Fitting a nanobody to a MORN repeat protein

How does a binder grip a surface where oily and charged side chains sit side by side? Covering valine and isoleucine is usually favorable, but covering a neighboring lysine strips water from its charge, a cost that needs repaying. This site, formed mostly of beta strands, has just such a mixture. It belongs to a MORN repeat variant from Lishizhenia, and the sequence may be one domain of that protein.

The target: MKHLKFLTAVLLSTTLVACGSSDEKKENKTEEQSIDLASLPLKDTTDNNIYQEWYEGHKQIKIKGGLDKDGKRHGVWKFYDVDGKDRSITTYKNGLRHGHTVVYYPNGMLNYKGEYDNDSTVGEWKFYMPDGSISKIVNYDEEK

The starting nanobody: EVQLVESGGGLVQAGGSLRLSCVASGIDISKRFMAWYRQPPGNERDWVATIYKGLPSYADSVKGRFTVSRDNAKNTLYLQMNSLEPEDTATYYCWDLDNDIWGQGTLVTVSS

Structure prediction before any mutation:
């Protein structure tokens, strides 16, 4: 497992490197010149407090979104299919679904969209056929 | 390539207002989830607001005071901040989730 100096390289590649850092740009690492993707952790939190999770093999992001100070999902969260297409986008508040949600078919067309209030369905929900036509509309505020 | 540039930050007294701008190039913001985050001094970045296809969402701490919007012709994302409080002091960033691209940030300082 790379200790995350990780593509630091990549990022600062350019500029600050006028000095040629650095450090151990390759500390110990000559013959093991390639990074074994299978050994990288499938779950990580970036320096910008964004959670990331990959499908096995570490080639395709599976889930990405922000965290609150307690480590719970907070803000926009996006789920990807194995081929990298959008699968769903949902807003969370402190671990609960809260706000808009949008879910797609594998062909990229909308499957449904609606809104949650702390994991409860609220408001108008629209469901679509794979060809984009509306299949049904439900208003949960009226049906309660 | 893809760039996001924030502007509009500054020093403002509590109760005041500011409007932040995020000018994008290399992407079409009308087709993306765009978000505002902020990083208070000494803390981690925290979600503020999101907009997708005209549908905004807000963190509870800013709901009713902040409004996210965009101007597609100028490819610019806005954050209107009203009734500012000292706790709103932070560096504010815009974020393109799919490309994982952040702007360089604009500092907002709210004094009492």
């Amino acid at each position: 497992m790379k200790h995350l100096k990780f593509l630091t390289a990549v990022l600062l590649s350019t500029t600050l490197v006028a000095c040629g850092s650095s450090d151990e740009k390759k500390e110990n690492k000559t013959e093991e010149q390639s990074i074994d993707l299978a050994s990288l952790p499938l779950k990580d939190t970036t320096d910008n407090n964004i959670y990331q999770e990959w499908y096995e093999g570490h080639k395709q992001i599976k889930i990405k979104g922000g965290l609150d100070k307690d480590g719970k999902r907070h803000g926009v969260w996006k789920f990807y299919d194995v081929d990298g297409k959008d699968r769903s986008i949902t807003t969370y508040k402190n671990g609960l679904r809260h706000g808009h949600t949008v879910v797609y078919y594998p062909n990229g067309m909308l499957n449904y969209k609606g809104e949650y209030d702390n994991d409860s369905t609220v408001g108008e929900w629209k469901f679509y056929m794979p060809d984009g036509s509306i299949s049904k509309i439900v208003n949960y505020d009226e049906e309660k | 390539e893809v760039q996001l540039v924030e502007s509009g930050g500054g020093l403002v007294q509590a109760g005041g207002s500011l409007r932040l701008s995020c000018v994008a190039s290399g992407i079409d913001i009308s087709k993306r989830f765009m978000a505002w985050y902020r990083q208070p001094p000494g803390n981690e970045r925290d979600w503020v607001a999101t907009i997708y296809k005209g549908l905004p969402s807000y963190a509870d701490s800013v709901k009713g005071r902040f409004t996210v919007s965009r101007d597609n012709a100028k490819n610019t994302l806005y954050l209107q901040m009203n009734s500012l409080e000292p706790e709103d002091t932070a560096t504010y960033y815009c974020w393109d989730l799919d490309n994982d691209i952040w702007g360089q940030g604009t500092l907002v300082t709210v004094s009492s």

Residues are numbered sequentially along each chain, without an antibody numbering scheme. All structures and effects on binding described here are computed predictions, not laboratory measurements.

At the start, the binder's third recognition loop, CDR3, sets Leu97 between the target's Lys64 and Lys78, with Asp98 beside it. Phe33 of CDR1 covers the target's Val76 and Ile89, CDR2 reaches the target's His100, and several framework residues join in. Each mutant is made from, and compared with, the working design, meaning the best so far. Edits are always to the binder.

What happens on changing leucine 55 to phenylalanine in CDR2? The edit is predicted to be neutral. Leucine rests against the target's His100, whereas the phenyl ring only grazes the target's Lys113. That His100 contact therefore seems dispensable, but with nothing gained, leucine stays.

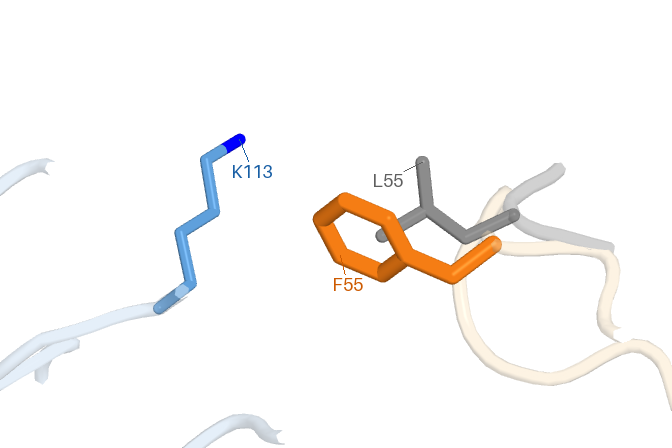
Leucine 55 to phenylalanine near the target's Lys113, with the old binder laid onto the new pose, the old side chain gray, the new one orange and the target residue blue. In every panel, a dashed line is a polar contact in that particular model; the text follows the consensus of the predictions, so the two can differ.

And next door, proline 56 to isoleucine? This mutant is predicted to bind much more tightly and becomes the working design. Both residues merely brush the target's His100, so the contacts do not explain the gain. Proline restricts the backbone and lacks an amide hydrogen, and removing it may let CDR2 settle more comfortably.

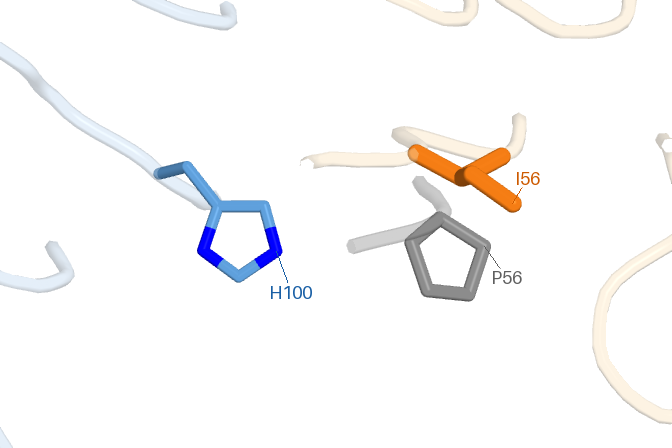
Proline 56 to isoleucine, beside the target's His100.

How does CDR3 respond to changing aspartate 98 to threonine? Computed binding goes down sharply, and the edit is dropped. Aspartate forms a salt bridge with the target's Lys78 and a hydrogen bond with its Tyr80, while the mutant cannot be placed reliably on the target. Threonine's hydroxyl has no charge to offer the lysine, which is a likely cause.

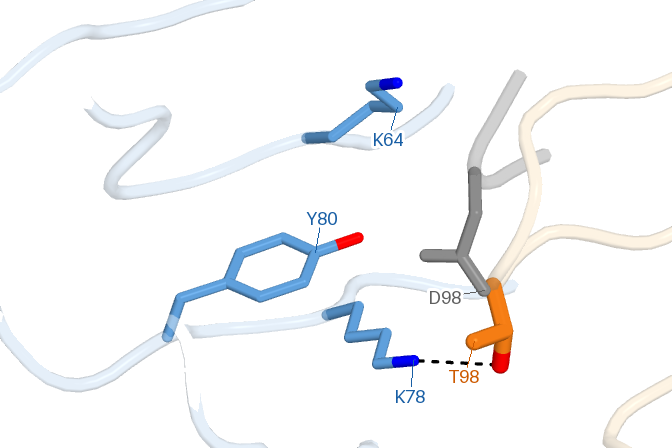
Aspartate 98 to threonine, with the target's Lys64, Lys78 and Tyr80.

What about changing leucine 55 to serine while returning isoleucine 56 to proline? The pair scores far below the working design and is set aside. Both positions lie by the target's His100 beforehand, and no dependable binding arrangement emerges afterward. Undoing the earlier gain could account for this alone, so serine's share is unknown.

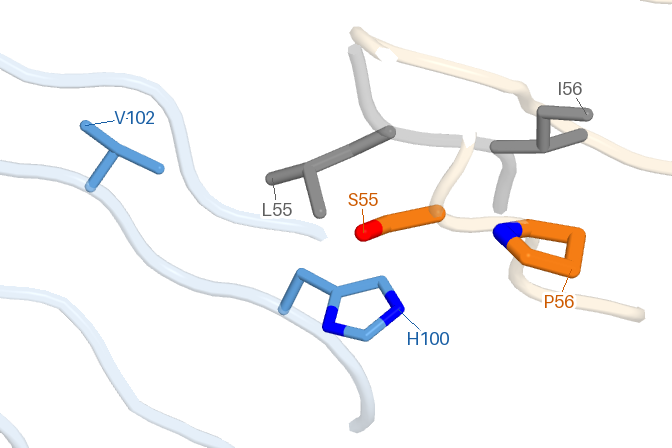
Leucine 55 to serine and isoleucine 56 to proline, with the target's His100 and Val102.

What follows from phenylalanine 33 to histidine in CDR1, together with threonine 50 to isoleucine in CDR2? The combination is predicted to be very damaging, and neither edit is kept. Histidine lies against the target's Lys78 and Ile89, as phenylalanine does in the working design, and adds a hydrogen bond to that lysine. Binder position 50 still meets the target's Val76. Elsewhere some contacts form, while the binder's Ser57 loses a hydrogen bond to the target's Thr91. These changes offer no clear explanation, and neither edit can be singled out.

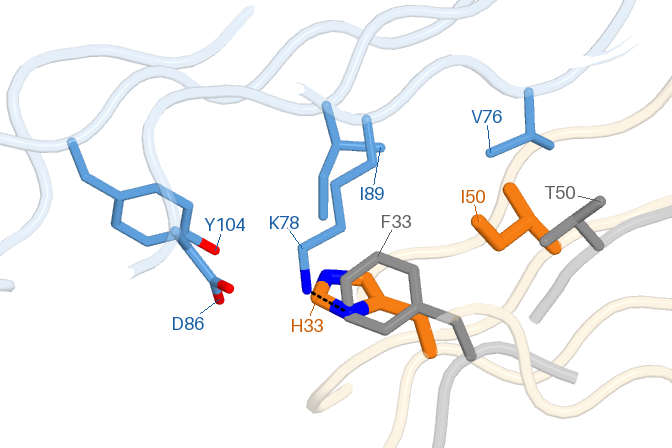
Phenylalanine 33 to histidine and threonine 50 to isoleucine, with target residues including Val76, Lys78 and Ile89.

How does leucine 97 to glutamine fare in CDR3? The mutant is predicted to bind far more weakly, so leucine remains. Glutamine keeps the backbone hydrogen bond to the target's Lys64 and adds a bond to that residue's backbone, but it no longer lies against the target's Lys78, and the binder shifts. A lysine has a long hydrocarbon stem beneath its charge, and these two stems probably prefer a nonpolar neighbor.

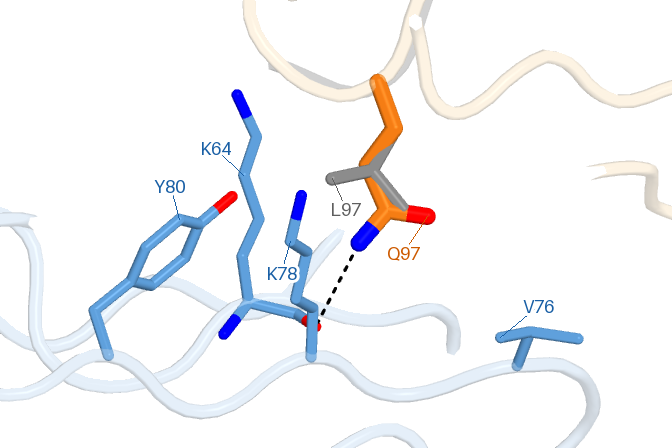
Leucine 97 to glutamine, among the target's Lys64, Val76, Lys78 and Tyr80.

What if leucine 55 to isoleucine accompanies aspartate 98 to asparagine? Computed binding goes down steeply, and both edits are discarded. Isoleucine still meets the target's His100 and also reaches its Val102. Asparagine, nearly aspartate's shape but uncharged, loses the salt bridge to the target's Lys78 and the hydrogen bond to its Tyr80. Given the threonine result, the missing charge is the likelier culprit, though this pair cannot prove it.

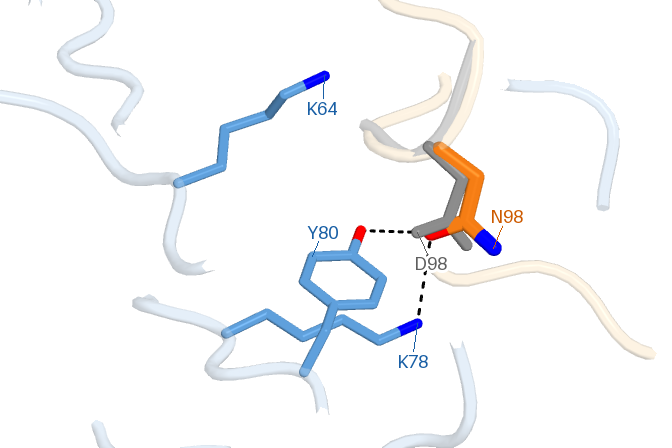
Aspartate 98 to asparagine, with the target's Lys64, Lys78 and Tyr80.

What comes of pairing leucine 97 to glutamine with aspartate 98 to glutamate? Together they are predicted to be strongly deleterious, and the working design stands. The hold on the target's Lys64, Lys78 and Tyr80 gives way to an uncertain placement. Since glutamine is already very damaging alone in the predictions, this says little about glutamate.

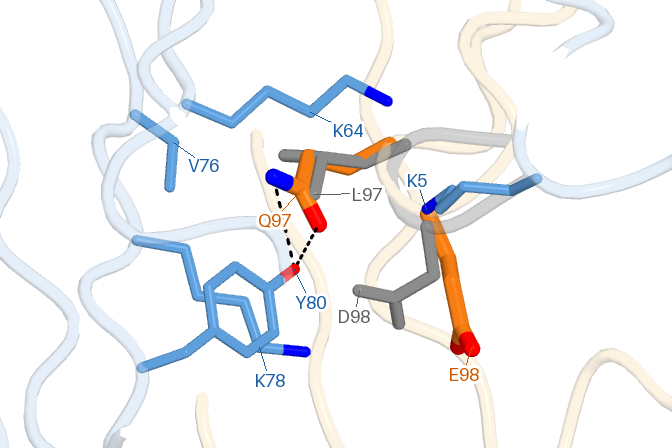
Leucine 97 to glutamine and aspartate 98 to glutamate, with target residues including Lys64, Lys78 and Tyr80.

And leucine 97 to phenylalanine with aspartate 98 to glutamate? This pair is predicted to be advantageous, and both edits enter the working design. Phenylalanine preserves leucine's backbone hydrogen bond to the target's Lys64 and its contact with both lysines. Glutamate retains the bonds to the target's Lys78 and Tyr80 and now also leans on that tyrosine. Nearby, the binder's Tyr52 gains a hydrogen bond to the target's Lys78, though some packing is lost elsewhere. Larger side chains of the same chemical character may fill this patch better, but the credit cannot be divided.

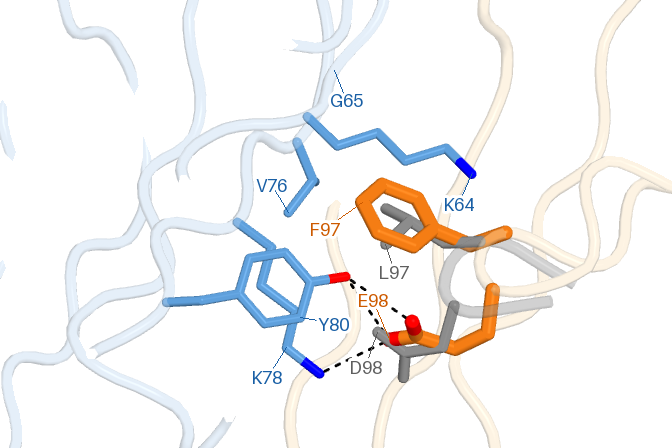
Leucine 97 to phenylalanine and aspartate 98 to glutamate, with target residues including Lys64, Lys78 and Tyr80.

With lysines so close, what does phenylalanine 97 to aspartate do? It scores far below the working design and is not adopted. The ring nestles against the target's Lys64 and Lys78, whereas the aspartate mutant yields no trustworthy complex. As with glutamine, the inference is that this position needs nonpolar surface, and an opposite charge is no substitute.

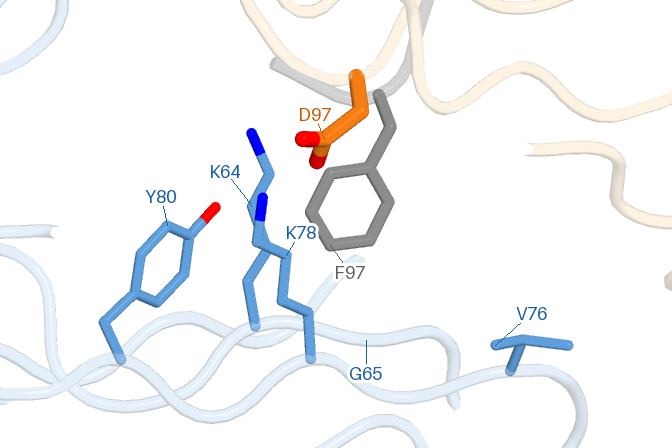
Phenylalanine 97 to aspartate, with the mutant laid onto the earlier design's pose near the target's Lys64, Lys78 and Tyr80.

What is the effect of threonine 50 to phenylalanine plus glutamate 98 to glycine? The mutant is predicted to bind much more weakly and is left behind. The new ring touches the target's Ile89 as well as its Val76, but glycine has no side chain for the target's Lys78 or Tyr80. The binder's Lys53 also loses its salt bridge to the target's Asp86. The result fits a need for an acid at binder position 98, although the ring may contribute.

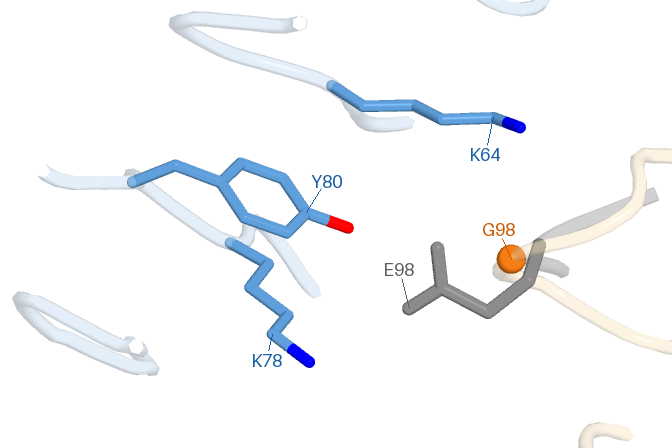
Glutamate 98 to glycine, with the target's Lys64, Lys78 and Tyr80.

At the base of CDR3, what about tryptophan 95 to valine? Computed binding goes down, so tryptophan stays. Its broad ring reaches the target's Ile50, while valine makes no lasting contact. The binder's Phe97 picks up that isoleucine but lets go of the target's Lys78, suggesting that tryptophan's bulk also helps position the loop.

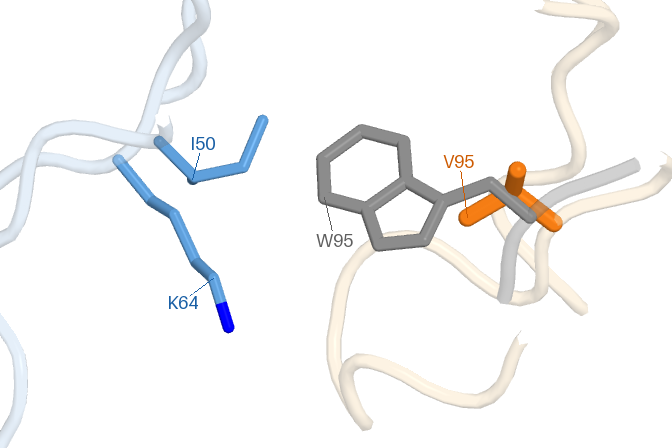
Tryptophan 95 to valine, with the target's Ile50 and Lys64.

How do phenylalanine 97 to threonine and asparagine 99 to leucine fare together in CDR3? They are predicted to be severely damaging and are not carried forward. The original residues make backbone hydrogen bonds to the target's Lys64 and Lys2, respectively, and the mutant finds no convincing placement. A small polar residue at binder position 97 is a plausible cause, but leucine's role is unresolved.

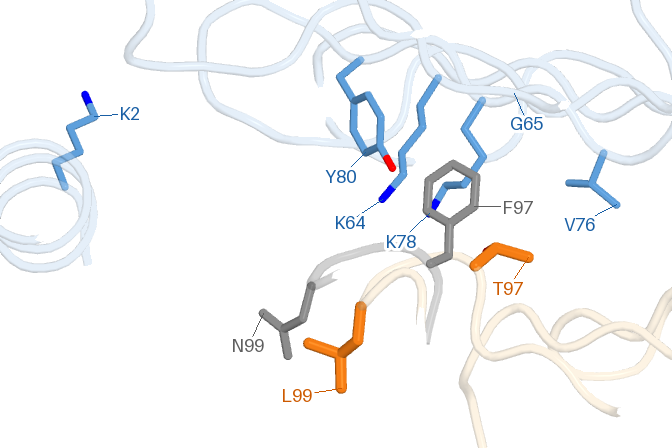
Phenylalanine 97 to threonine and asparagine 99 to leucine, with target residues including Lys2, Lys64 and Lys78.

Back in CDR2, what does leucine 55 to methionine bring? It scores about level with the working design, which keeps leucine. The flexible methionine stays on the target's His100 and trades its Ile89 for its Val102, apparently an even nonpolar exchange. The binder's Tyr52 also loses hydrogen bonds to the target's Lys78 and Asp86, with no evident net cost.

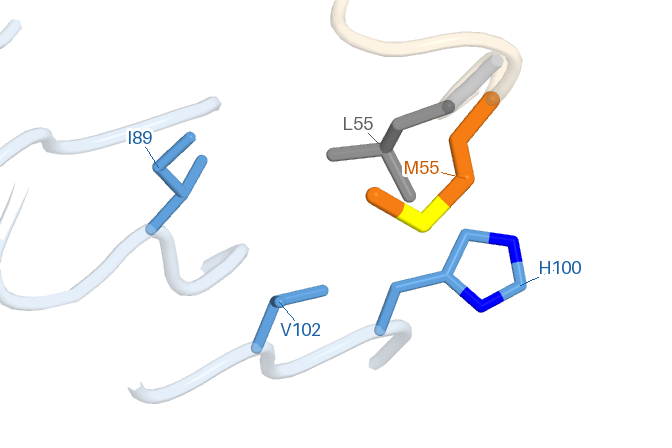
Leucine 55 to methionine, with the target's Ile89, His100 and Val102.

What about tyrosine 52 to tryptophan in the same loop? The edit is predicted to be tolerated, with no clear gain, so tyrosine remains. Tyrosine hydrogen bonds to the target's Lys78 and Asp86 and touches its Ile89. Tryptophan gives up those bonds and spreads over the target's Val76, Ile89, His100 and Val102. Broader packing seems to offset the lost polar contacts.

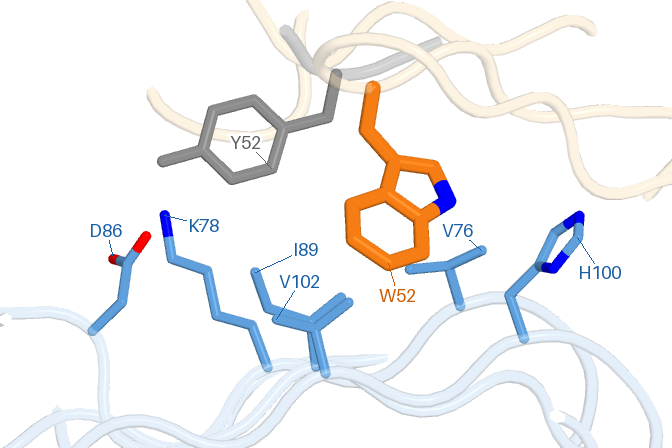
Tyrosine 52 to tryptophan, with the target's Val76, Lys78, Asp86, Ile89, His100 and Val102.

What results from isoleucine 56 to threonine with asparagine 99 to aspartate? The mutant is predicted to bind more weakly, and neither edit is retained. Threonine gains a backbone hydrogen bond to the target's His100, which isoleucine only skims. Aspartate, despite its charge, loses asparagine's backbone hydrogen bond to the target's Lys2 and finds no steady partner. Either edit could be responsible.

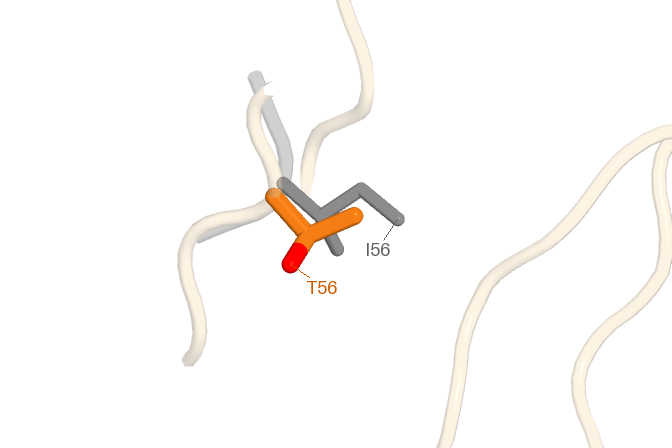
Isoleucine 56 to threonine, with no target residue close enough to be drawn.

The best design overall carries proline 56 to isoleucine, leucine 97 to phenylalanine and aspartate 98 to glutamate. It is predicted to bind much more tightly than the starting nanobody, and its interface is modelled with confidence.

Its sequence: EVQLVESGGGLVQAGGSLRLSCVASGIDISKRFMAWYRQPPGNERDWVATIYKGLISYADSVKGRFTVSRDNAKNTLYLQMNSLEPEDTATYYCWDFENDIWGQGTLVTVSS

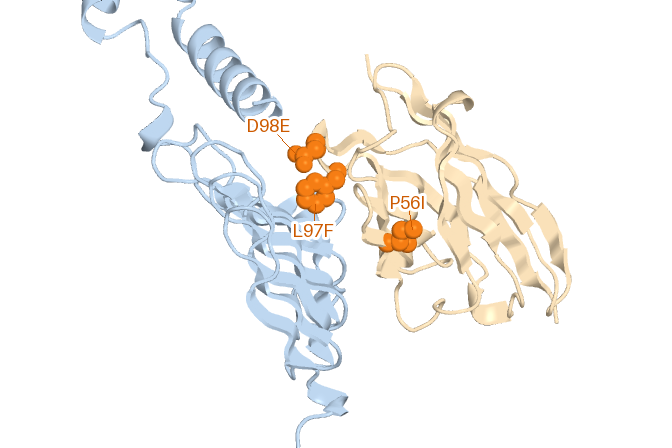
The whole final complex, with the target pale blue, the binder pale orange and the side chains that differ from the start as orange spheres.

The predictions favor a binder that serves both parts of the target's lysines: a sizable nonpolar side chain at position 97 against the stems of Lys64 and Lys78, and an acid at 98 for the charge of Lys78 and for the target's Tyr80. Phenylalanine with glutamate is the best pairing tried. They also favor the binder's Trp95 over the target's Ile50, and isoleucine rather than proline at binder position 56. Around these, the binder's Phe33, Thr50 and framework Trp47 cover the target's Val76, and both paired edits that involve Phe33 or Thr50 lower computed binding greatly.

There is more freedom at binder position 55, which accepts leucine, methionine or phenylalanine, and at 52, which accepts tyrosine or tryptophan. The predictions argue against a polar residue at 97, an uncharged one at 98 and a small one at 95, and they give no reason to replace Asn99. An added hydrogen bond is no guarantee here, since several mutants gain one and are still predicted to bind more weakly.